Lecture Notes: A Nanobody Against the Phosphocarrier Protein HPr

The target is HPr from Burkholderiaceae, a small protein that relays phosphoryl groups in the bacterial sugar-uptake system. The chain shown may be one domain of a longer protein.

Target sequence: MAQALIEIGPKWGRYDTARAGEALAGAAGRFQSDIVVVANGRHANAKDAMSVVALRAKCGTRMQILSSGPDEDDALDSLASLLTQR

The binder is a nanobody, a single antibody domain with a constant framework and three variable loops, CDR1 to CDR3. Its residues are numbered sequentially along the chain, not by an antibody scheme.

Starting design: QVQLQESGGGLVQAGGSLRLSCAASERLSTLSSVGWFRQAPGREREFLAQILISSGRTYYAESVKDRTTISRDNAKNTVYLEMNNLNADDTGIYFCAAQQYDLDDGGKPRLYWGQGTQVTVSS

Folding the sequences together gives this model.
């Protein structure tokens, strides 16, 4: 299992929450690994856009990413890079 | 494109109950999940409940889980939200949302939203 704690960057602050959820879930869906994101006292399957929206994460939110599977390191690196973009 | 229509809103007395309906323009089996959110004036939309269509598994926001039920009727292409013991903090616009994978765009998940239905709880 791979994991990281990140702070969501300003690029995500420019999306409305529904589009941010779609984008994260689409990116996560490319990997075989199971991916869980944790923020604001809730957890979500990163591949489920509605669950990601329910986190109410925004720019500056601290988020934990947990990845488990054959491509867990690539998944973690990709999502962390995406979520921290400036 | 999935269209969603909420109904069942209106004025409710404190302590009362509501039952909202969300009718989908497609069979529910084409959707991965359906859920409910609400938005009070001046606040962000708040997640309430979600049902995963293939498994029937449900998820609830902790703040409402003790008095809220999400359910579905596949024959009517409809998802329901029931909430009991209402109070003034439950006033707001209630939105149905659905997720569907976009097969024309690499299977990306897409969210569709209804227009919302107003619920007003009198104190």
């Amino acid at each position: 299992m791979a994991q990281a704690l990140i702070e969501i960057g300003p690029k995500w602050g420019r999306y409305d929450t529904a589009r941010a959820g779609e984008a994260l879930a689409g990116a996560a869906g490319r990997f075989q690994s199971d991916i869980v994101v944790v923020a604001n006292g809730r957890h979500a399957n990163a591949k489920d856009a509605m669950s990601v929206v329910a986190l109410r994460a925004k720019c500056g939110t601290r988020m934990q990413i947990l990845s488990s599977g054959p491509d867990e390191d690539d998944a973690l690196d990709s999502l962390a890079s995406l979520l921290t973009q400036r | 494109q999935v269209q969603l229509q909420e109904s069942g809103g209106g004025l409710v007395q404190a302590g009362g109950s509501l039952r909202l309906s969300c009718a989908a323009s497609e069979r529910l089996s084409t959707l991965s999940s359906v859920g409910w959110f609400r938005q009070a004036p001046g606040r962000e939309r708040e997640f309430l409940a979600q049902i995963l269509i293939s498994s029937g598994r449900t998820y609830y926001a902790e703040s409402v889980k003790d008095r809220t039920t999400i359910s579905r009727d596949n024959a009517k292409n409809t998802v329901y939200l029931e909430m009991n013991n209402l109070n003034a903090d439950d006033t707001g616009i209630y939105f149905c949302a659905a997720q569907q994978y976009d097969l024309d765009d690499g299977g990306k998940p897409r969210l569709y939203w209804g227009q919302g239905t107003q619920v007003t709880v009198s104190s």

All the structures here, and every verdict on binding, are computed; nothing has been measured in the laboratory.

The site is a mixed surface. Target residues Ala18, Ala25, Ala49, Met50, Val53 and Ala54 form a largely nonpolar patch on helices. Around it lie charged residues: Glu22 and Arg30 on helices, Asp48 and Lys58 in loops. In the starting design, binder Leu111 in CDR3 packs against target Ala18, Ala49 and Met50, and its backbone hydrogen-bonds to Glu22. Nearby, binder Pro109 covers Ala25, Gly26 and Ala49, while binder Arg110 forms a salt bridge with Glu22. Binder Gln50 (CDR2) and Gln99 (CDR3) supply hydrogen bonds, and framework Phe37, Phe47 and Trp113 add nonpolar contacts.

Each design below changes the running best at that point. Pause after the mutations are described and predict the result before reading on.

1. A97I + G107H. Both positions are in CDR3. Binder Ala97 only grazes target Met50, and Gly107 has no lasting contact with the target. Assessed together, these mutations give a binder predicted to outperform the starting design, so this becomes the running best. Ile97 now packs against Met50, while His107 still makes no steady contact. Elsewhere, Gln99 gains packing on target Ala49. A larger nonpolar side chain plausibly suits Met50 better, but the two mutations came together and neither can be credited alone.

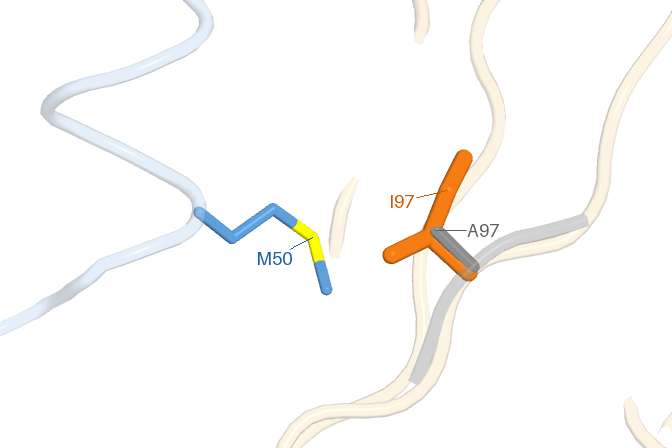
Close-up of A97I, with the old side chain in gray, the new one in orange and target residue Met50 in blue. Throughout, dashed lines are the polar contacts of just the one model drawn; the text goes by what most predictions agree on, which may be fewer bonds.

2. I97M. Binder Ile97, in CDR3, packs against target Met50. As far as binding the target goes, I97M is predicted to be strongly detrimental, and the running best stands. The model does not settle on a reliable placement for the variant, so no new contacts can be read. Methionine is also nonpolar, and the contacts do not explain so large a drop.

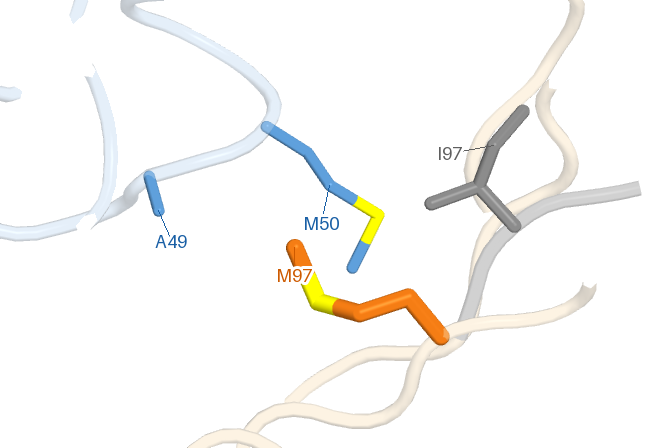
Close-up of I97M, with target residues Ala49 and Met50.

3. R57A + I97M. Binder Arg57, in CDR2, has no steady target contact; Ile97 packs against Met50 as before. The double variant is predicted to lose a great deal of affinity, and the running best is kept. Again the computed complex is too uncertain to interpret at either position. Removing the charge at 57 does not rescue Met97 in this background, and the contacts do not say why.

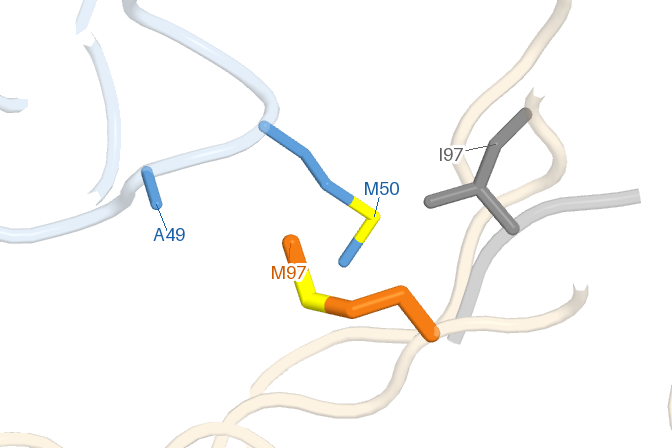
Close-up of I97M in the design that also carries R57A, with target residues Ala49 and Met50.

4. L52Y + I97M. Binder Leu52, in CDR2, lightly touches target Asp48, and Ile97 packs against Met50. On the matter of L52Y + I97M, binding is predicted to suffer badly; the running best does not change. Tyrosine could in principle offer Asp48 a polar partner, but the model gives no dependable arrangement in which to check this.

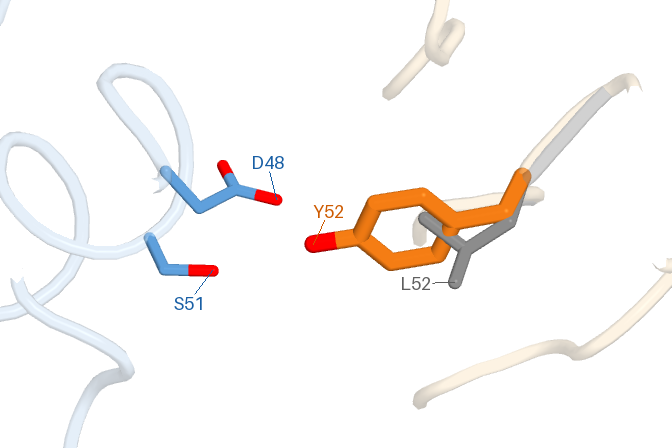
Close-up of L52Y, the variant laid onto the earlier design's pose, with target residues Asp48 and Ser51.

5. S29F. Binder Ser29 sits in CDR1 and makes no steady contact with the target. Assessed on its own, S29F gives a binder expected to underperform the running best, which is retained. Phe29 finds no lasting target contact either. One possible reason is that a large nonpolar side chain is left without a partner on HPr.

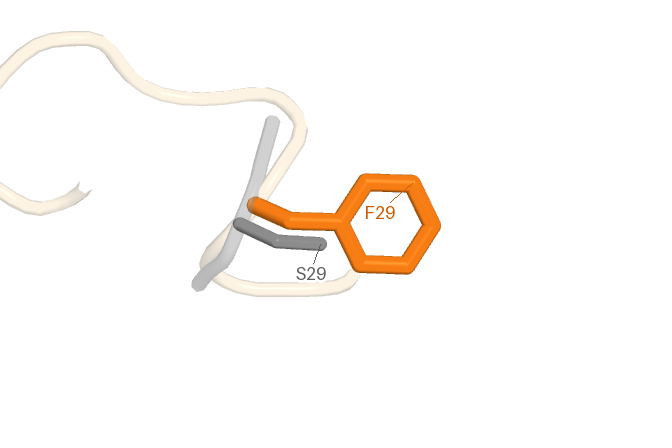
Close-up of S29F; no target residue is close enough to be drawn.

6. S55T + Q100R. Binder Ser55 is in CDR2 and Gln100 in CDR3; neither holds a steady contact with the target. As far as binding goes, the pair is predicted to be beneficial, and the design becomes the running best. Thr55 and Arg100 also make no steady contact, so the interface does not explain the gain. Nor can it be divided between the two mutations.

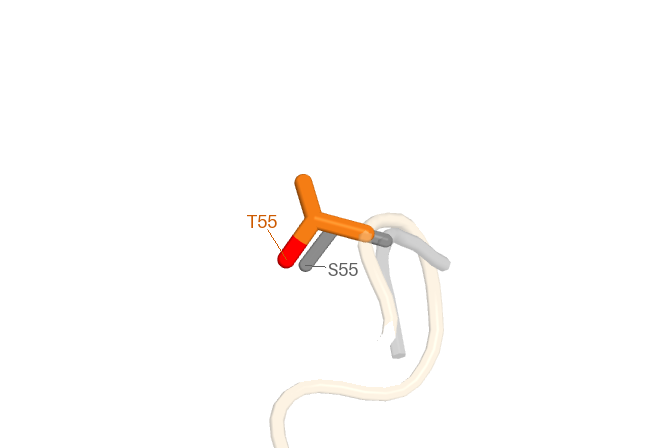
Close-up of S55T; no target residue is close enough to be drawn.

7. L103P. Binder Leu103, in CDR3, has no steady target contact. The L103P variant is predicted to gain affinity and is carried forward as the running best. Pro103 does not touch the target steadily either. Proline restricts the backbone, so a better-held loop is a possible reason, though the contacts do not show it.

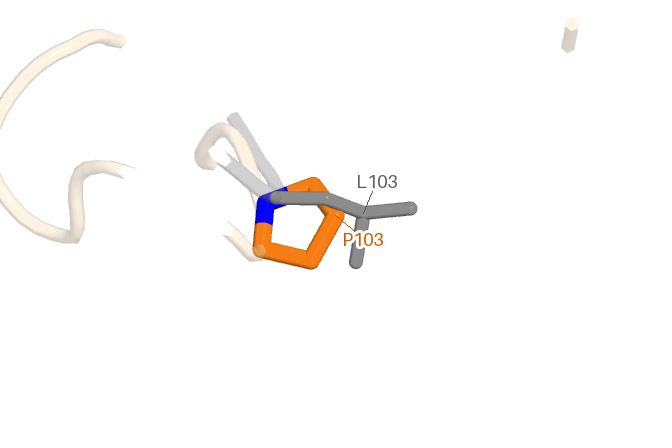
Close-up of L103P; no target residue is close enough to be drawn.

8. S29F + I97M. Binder Ser29 remains without a steady contact, and Ile97 still packs against target Met50. On the matter of S29F + I97M, binding is predicted to suffer badly, and the running best stays in place. No trustworthy pose emerges, so the contacts of Phe29 and Met97 are unknown. The two effects cannot be separated within this design.

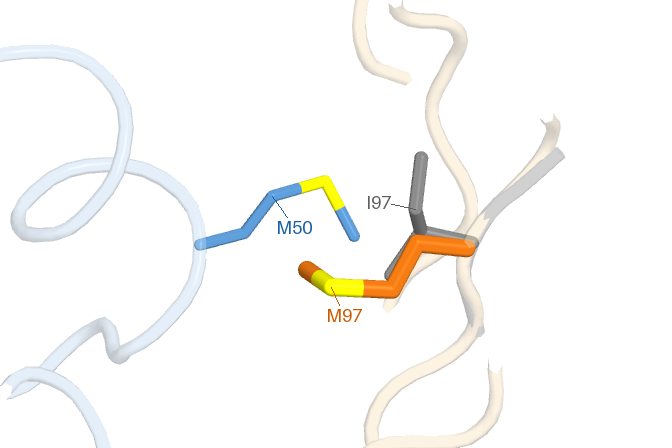
Close-up of I97M, the variant laid onto the earlier design's pose, with target residue Met50.

9. I97M. The single mutation now appears in a background carrying Thr55, Arg100 and Pro103. Binder Ile97 again starts out packed against Met50. Assessed here, I97M gives a binder predicted to fall far short of the running best, which is unchanged. The model is once more unsure how the variant sits. The three newer residues do not make Met97 acceptable by themselves, and the contacts offer no reason.

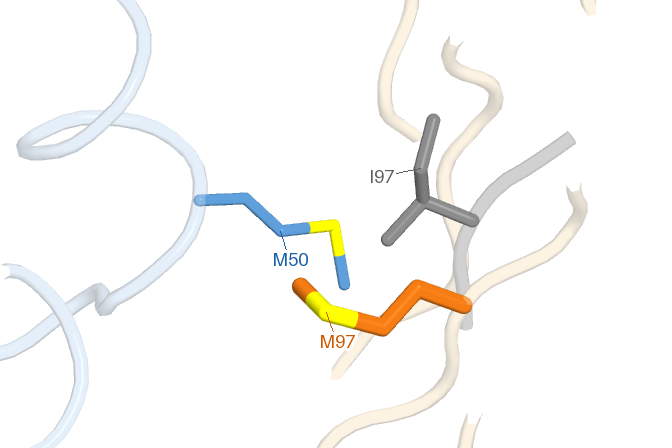
Close-up of I97M, with target residue Met50.

10. L52Y + I97M. This pair also meets the newer background. Binder Leu52 brushes target Asp48, and Ile97 packs against Met50. As far as binding the target goes, the pair is predicted to be strongly detrimental, so the running best holds. The placement is too doubtful to show whether Tyr52 reaches Asp48.

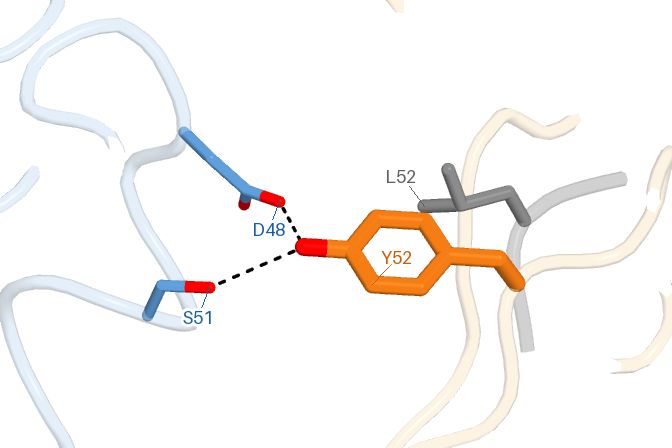
Close-up of L52Y, with target residues Asp48 and Ser51.

11. T30S + L52K + P109V. Binder Thr30 (CDR1) has no steady contact, Leu52 (CDR2) touches target Asp48 lightly, and Pro109 (CDR3) packs on Ala25 and Ala49. The triple variant is predicted to lose affinity, and the running best is kept. Lys52 does form a salt bridge with Asp48, while Ser30 makes no steady contact. Val109 keeps Ala25 but loses Ala49. Elsewhere, binder Tyr101 loses its hydrogen bond to the backbone of target Lys47, and Asp105 loses its salt bridge with Arg30. These losses may outweigh the new charge pair, but no single mutation can be blamed.

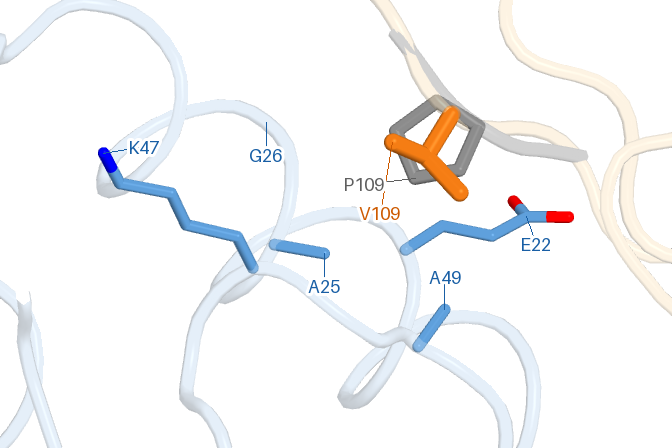
Close-up of P109V, with target residues Glu22, Ala25, Gly26, Lys47 and Ala49.

12. L52Y + R57A + I97M. Binder Leu52 grazes target Asp48, Arg57 has no steady contact, and Ile97 packs against Met50. On the matter of these three mutations, binding is predicted to improve, and the design becomes the running best. Tyr52 both hydrogen-bonds to and packs against Asp48, and Met97 packs against Met50. Ala57 touches nothing steadily. Binder Gln99 gains a hydrogen bond to Asp48 and packing on Met50, and Leu111 gains packing on Glu22; Phe37 loses Ala54 and His107 loses Arg30. The preceding L52Y + I97M design shared this background, so adding R57A is what turns the predicted result around. Because position 57 has no steady contact before or after, its effect is probably indirect.

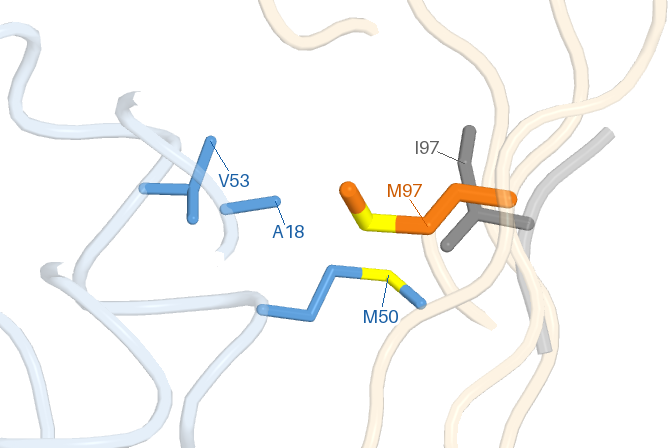
Close-up of I97M in the design that also carries L52Y and R57A, with target residues Ala18, Met50 and Val53.

13. L111F. Binder Leu111, in CDR3, packs on target Ala18, Glu22, Ala49 and Met50, and its backbone hydrogen-bonds to Glu22. Assessed in this position, phenylalanine gives a binder predicted to underperform the running best by a wide margin; Leu111 is kept. The whole pose shifts. Phe111 packs on Glu22, Ala25 and Ala49, but loses Ala18, Met50 and the backbone hydrogen bond. Binder Glu44 gives up its salt bridge with Lys58 and lies near Asp16, another negative charge. The bulkier aromatic ring probably does not fit the space that leucine fills.

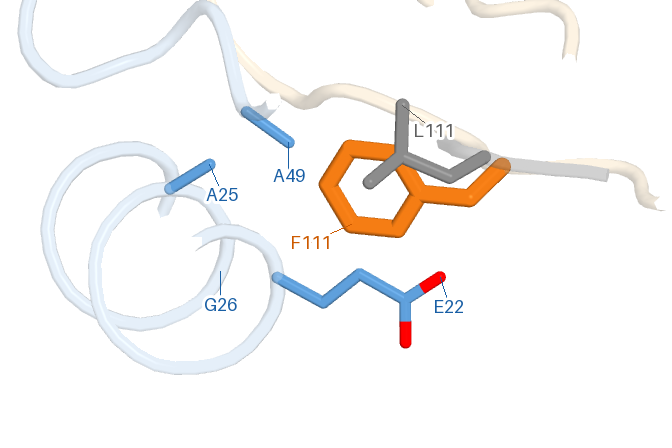
Close-up of L111F, the old binder laid onto the new pose, with target residues Glu22, Ala25, Gly26 and Ala49.

14. Y52F + Q99A + L111I. Binder Tyr52 hydrogen-bonds to and packs on target Asp48. Gln99 hydrogen-bonds to Asp48 and to the backbone of Ala49 and Met50, and packs on Met50. Leu111 has the contacts just described. As far as binding goes, the trio is predicted to be strongly detrimental, leaving the running best as it was. The model commits to no clear pose. Phenylalanine and alanine both lack the polar groups they replace, which may contribute, but the three effects cannot be separated.

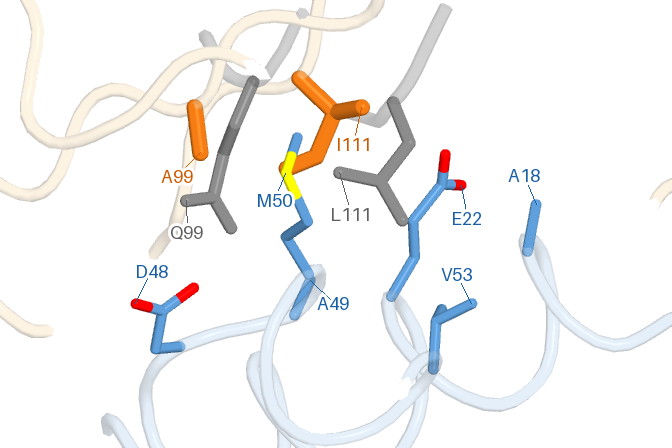
Close-up of L111I and Q99A, with target residues Ala18, Glu22, Asp48, Ala49, Met50 and Val53.

15. L111V. Binder Leu111 again begins with its broad nonpolar contacts and its backbone hydrogen bond to target Glu22. The L111V variant is predicted to lose much of its affinity, and the running best remains. The pose shifts, and Val111 packs only on Glu22. Binder Glu44 exchanges its salt bridge with Lys58 for contacts with Thr17, and Gln50 loses its hydrogen bond to Ser51. The shorter valine probably cannot cover the same nonpolar surface.

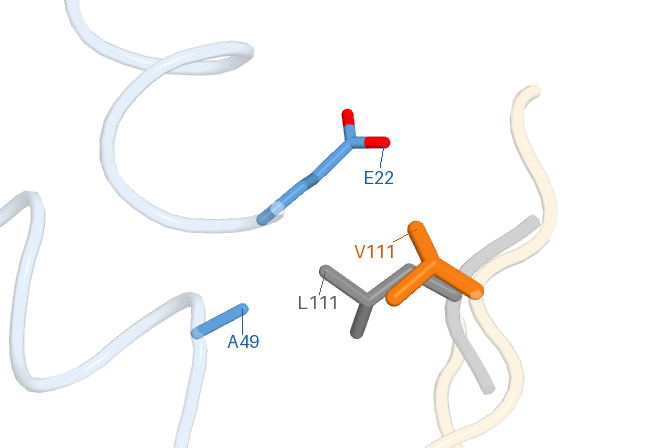
Close-up of L111V, the old binder laid onto the new pose, with target residues Glu22 and Ala49.

16. G35D. Binder Gly35, in CDR1, lies close enough to brush target Met50. On the matter of G35D, binding is predicted to suffer badly, and the running best is unchanged. No reliable pose is available. A negative charge next to nonpolar Met50 is a likely poor match.

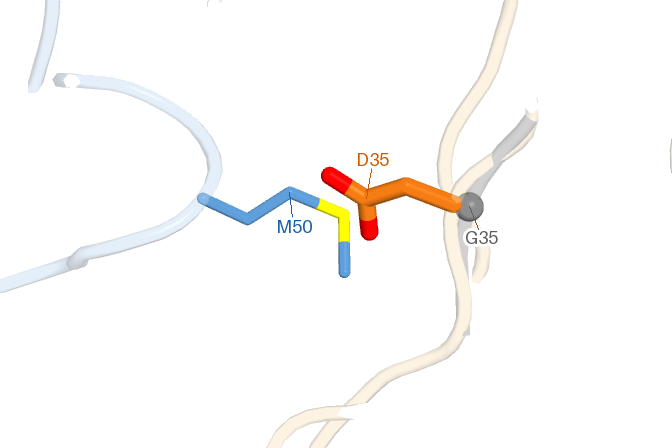
Close-up of G35D, the variant laid onto the earlier design's pose, with target residue Met50.

17. S29F + Y52I + M97A. Binder Ser29 has no steady contact, Tyr52 hydrogen-bonds to and packs on target Asp48, and Met97 packs against Met50. Assessed as a set, these mutations give a binder predicted to underperform the running best, which is retained. Phe29 makes no steady contact, Ile52 only skims Asp48, and Ala97 only skims Met50. Binder Gln99 also loses its hydrogen bond to Asp48 and its packing on Met50, though His107 regains packing on Arg30. Losing polarity at 52 and size at 97 may both matter, but their shares are unknown.

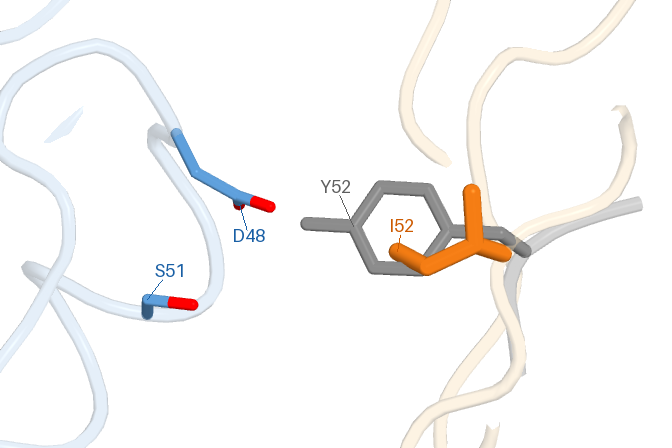
Close-up of Y52I, with target residues Asp48 and Ser51.

The overall best is the design that introduced L52Y + R57A + I97M. Relative to the start it carries L52Y, S55T, R57A, A97M, Q100R, L103P and G107H, and it is predicted to bind far better.

Final design: QVQLQESGGGLVQAGGSLRLSCAASERLSTLSSVGWFRQAPGREREFLAQIYISTGATYYAESVKDRTTISRDNAKNTVYLEMNNLNADDTGIYFCMAQRYDPDDGHKPRLYWGQGTQVTVSS

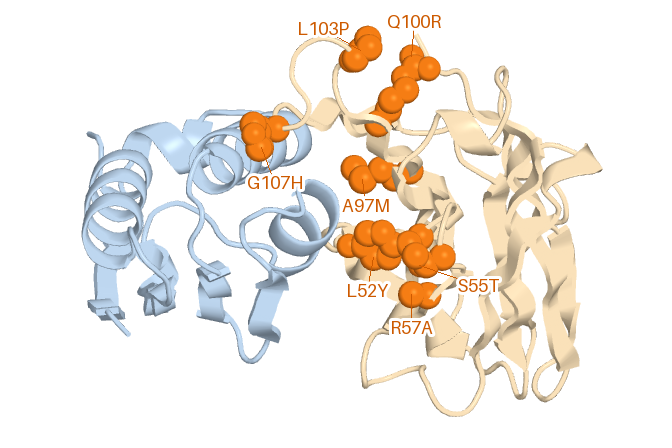
The whole final complex, with the target in pale blue, the binder in pale orange and the side chains that differ from the start as orange spheres.

What does this target want from a binder? At the nonpolar patch, the predictions favor leucine at 111: phenylalanine and valine are each predicted to be much worse alone, and isoleucine fails in a combination. Position 97 favors a sizeable nonpolar side chain facing target Met50, but the choice depends on context. Isoleucine arrives in an improved pair, while methionine succeeds only alongside Tyr52 and Ala57. Proline at 109 covers Ala25 and Ala49; valine covers less, though it was tried only with other changes.

At target Asp48, the predictions favor tyrosine at 52, which combines polarity with packing, provided Ala57 is also present. Lysine's salt bridge there did not make its combination better. Glutamine at 99 suits the nearby polar groups, and the acidic side chains of binder Glu44 and Asp105 suit Lys58 and Arg30.

Avoid a negative charge at 35 and a bulky aromatic at 29. Finally, do not judge a position by contact alone: changes at 55 with 100, at 103 and at 57 are predicted to help without touching the target steadily.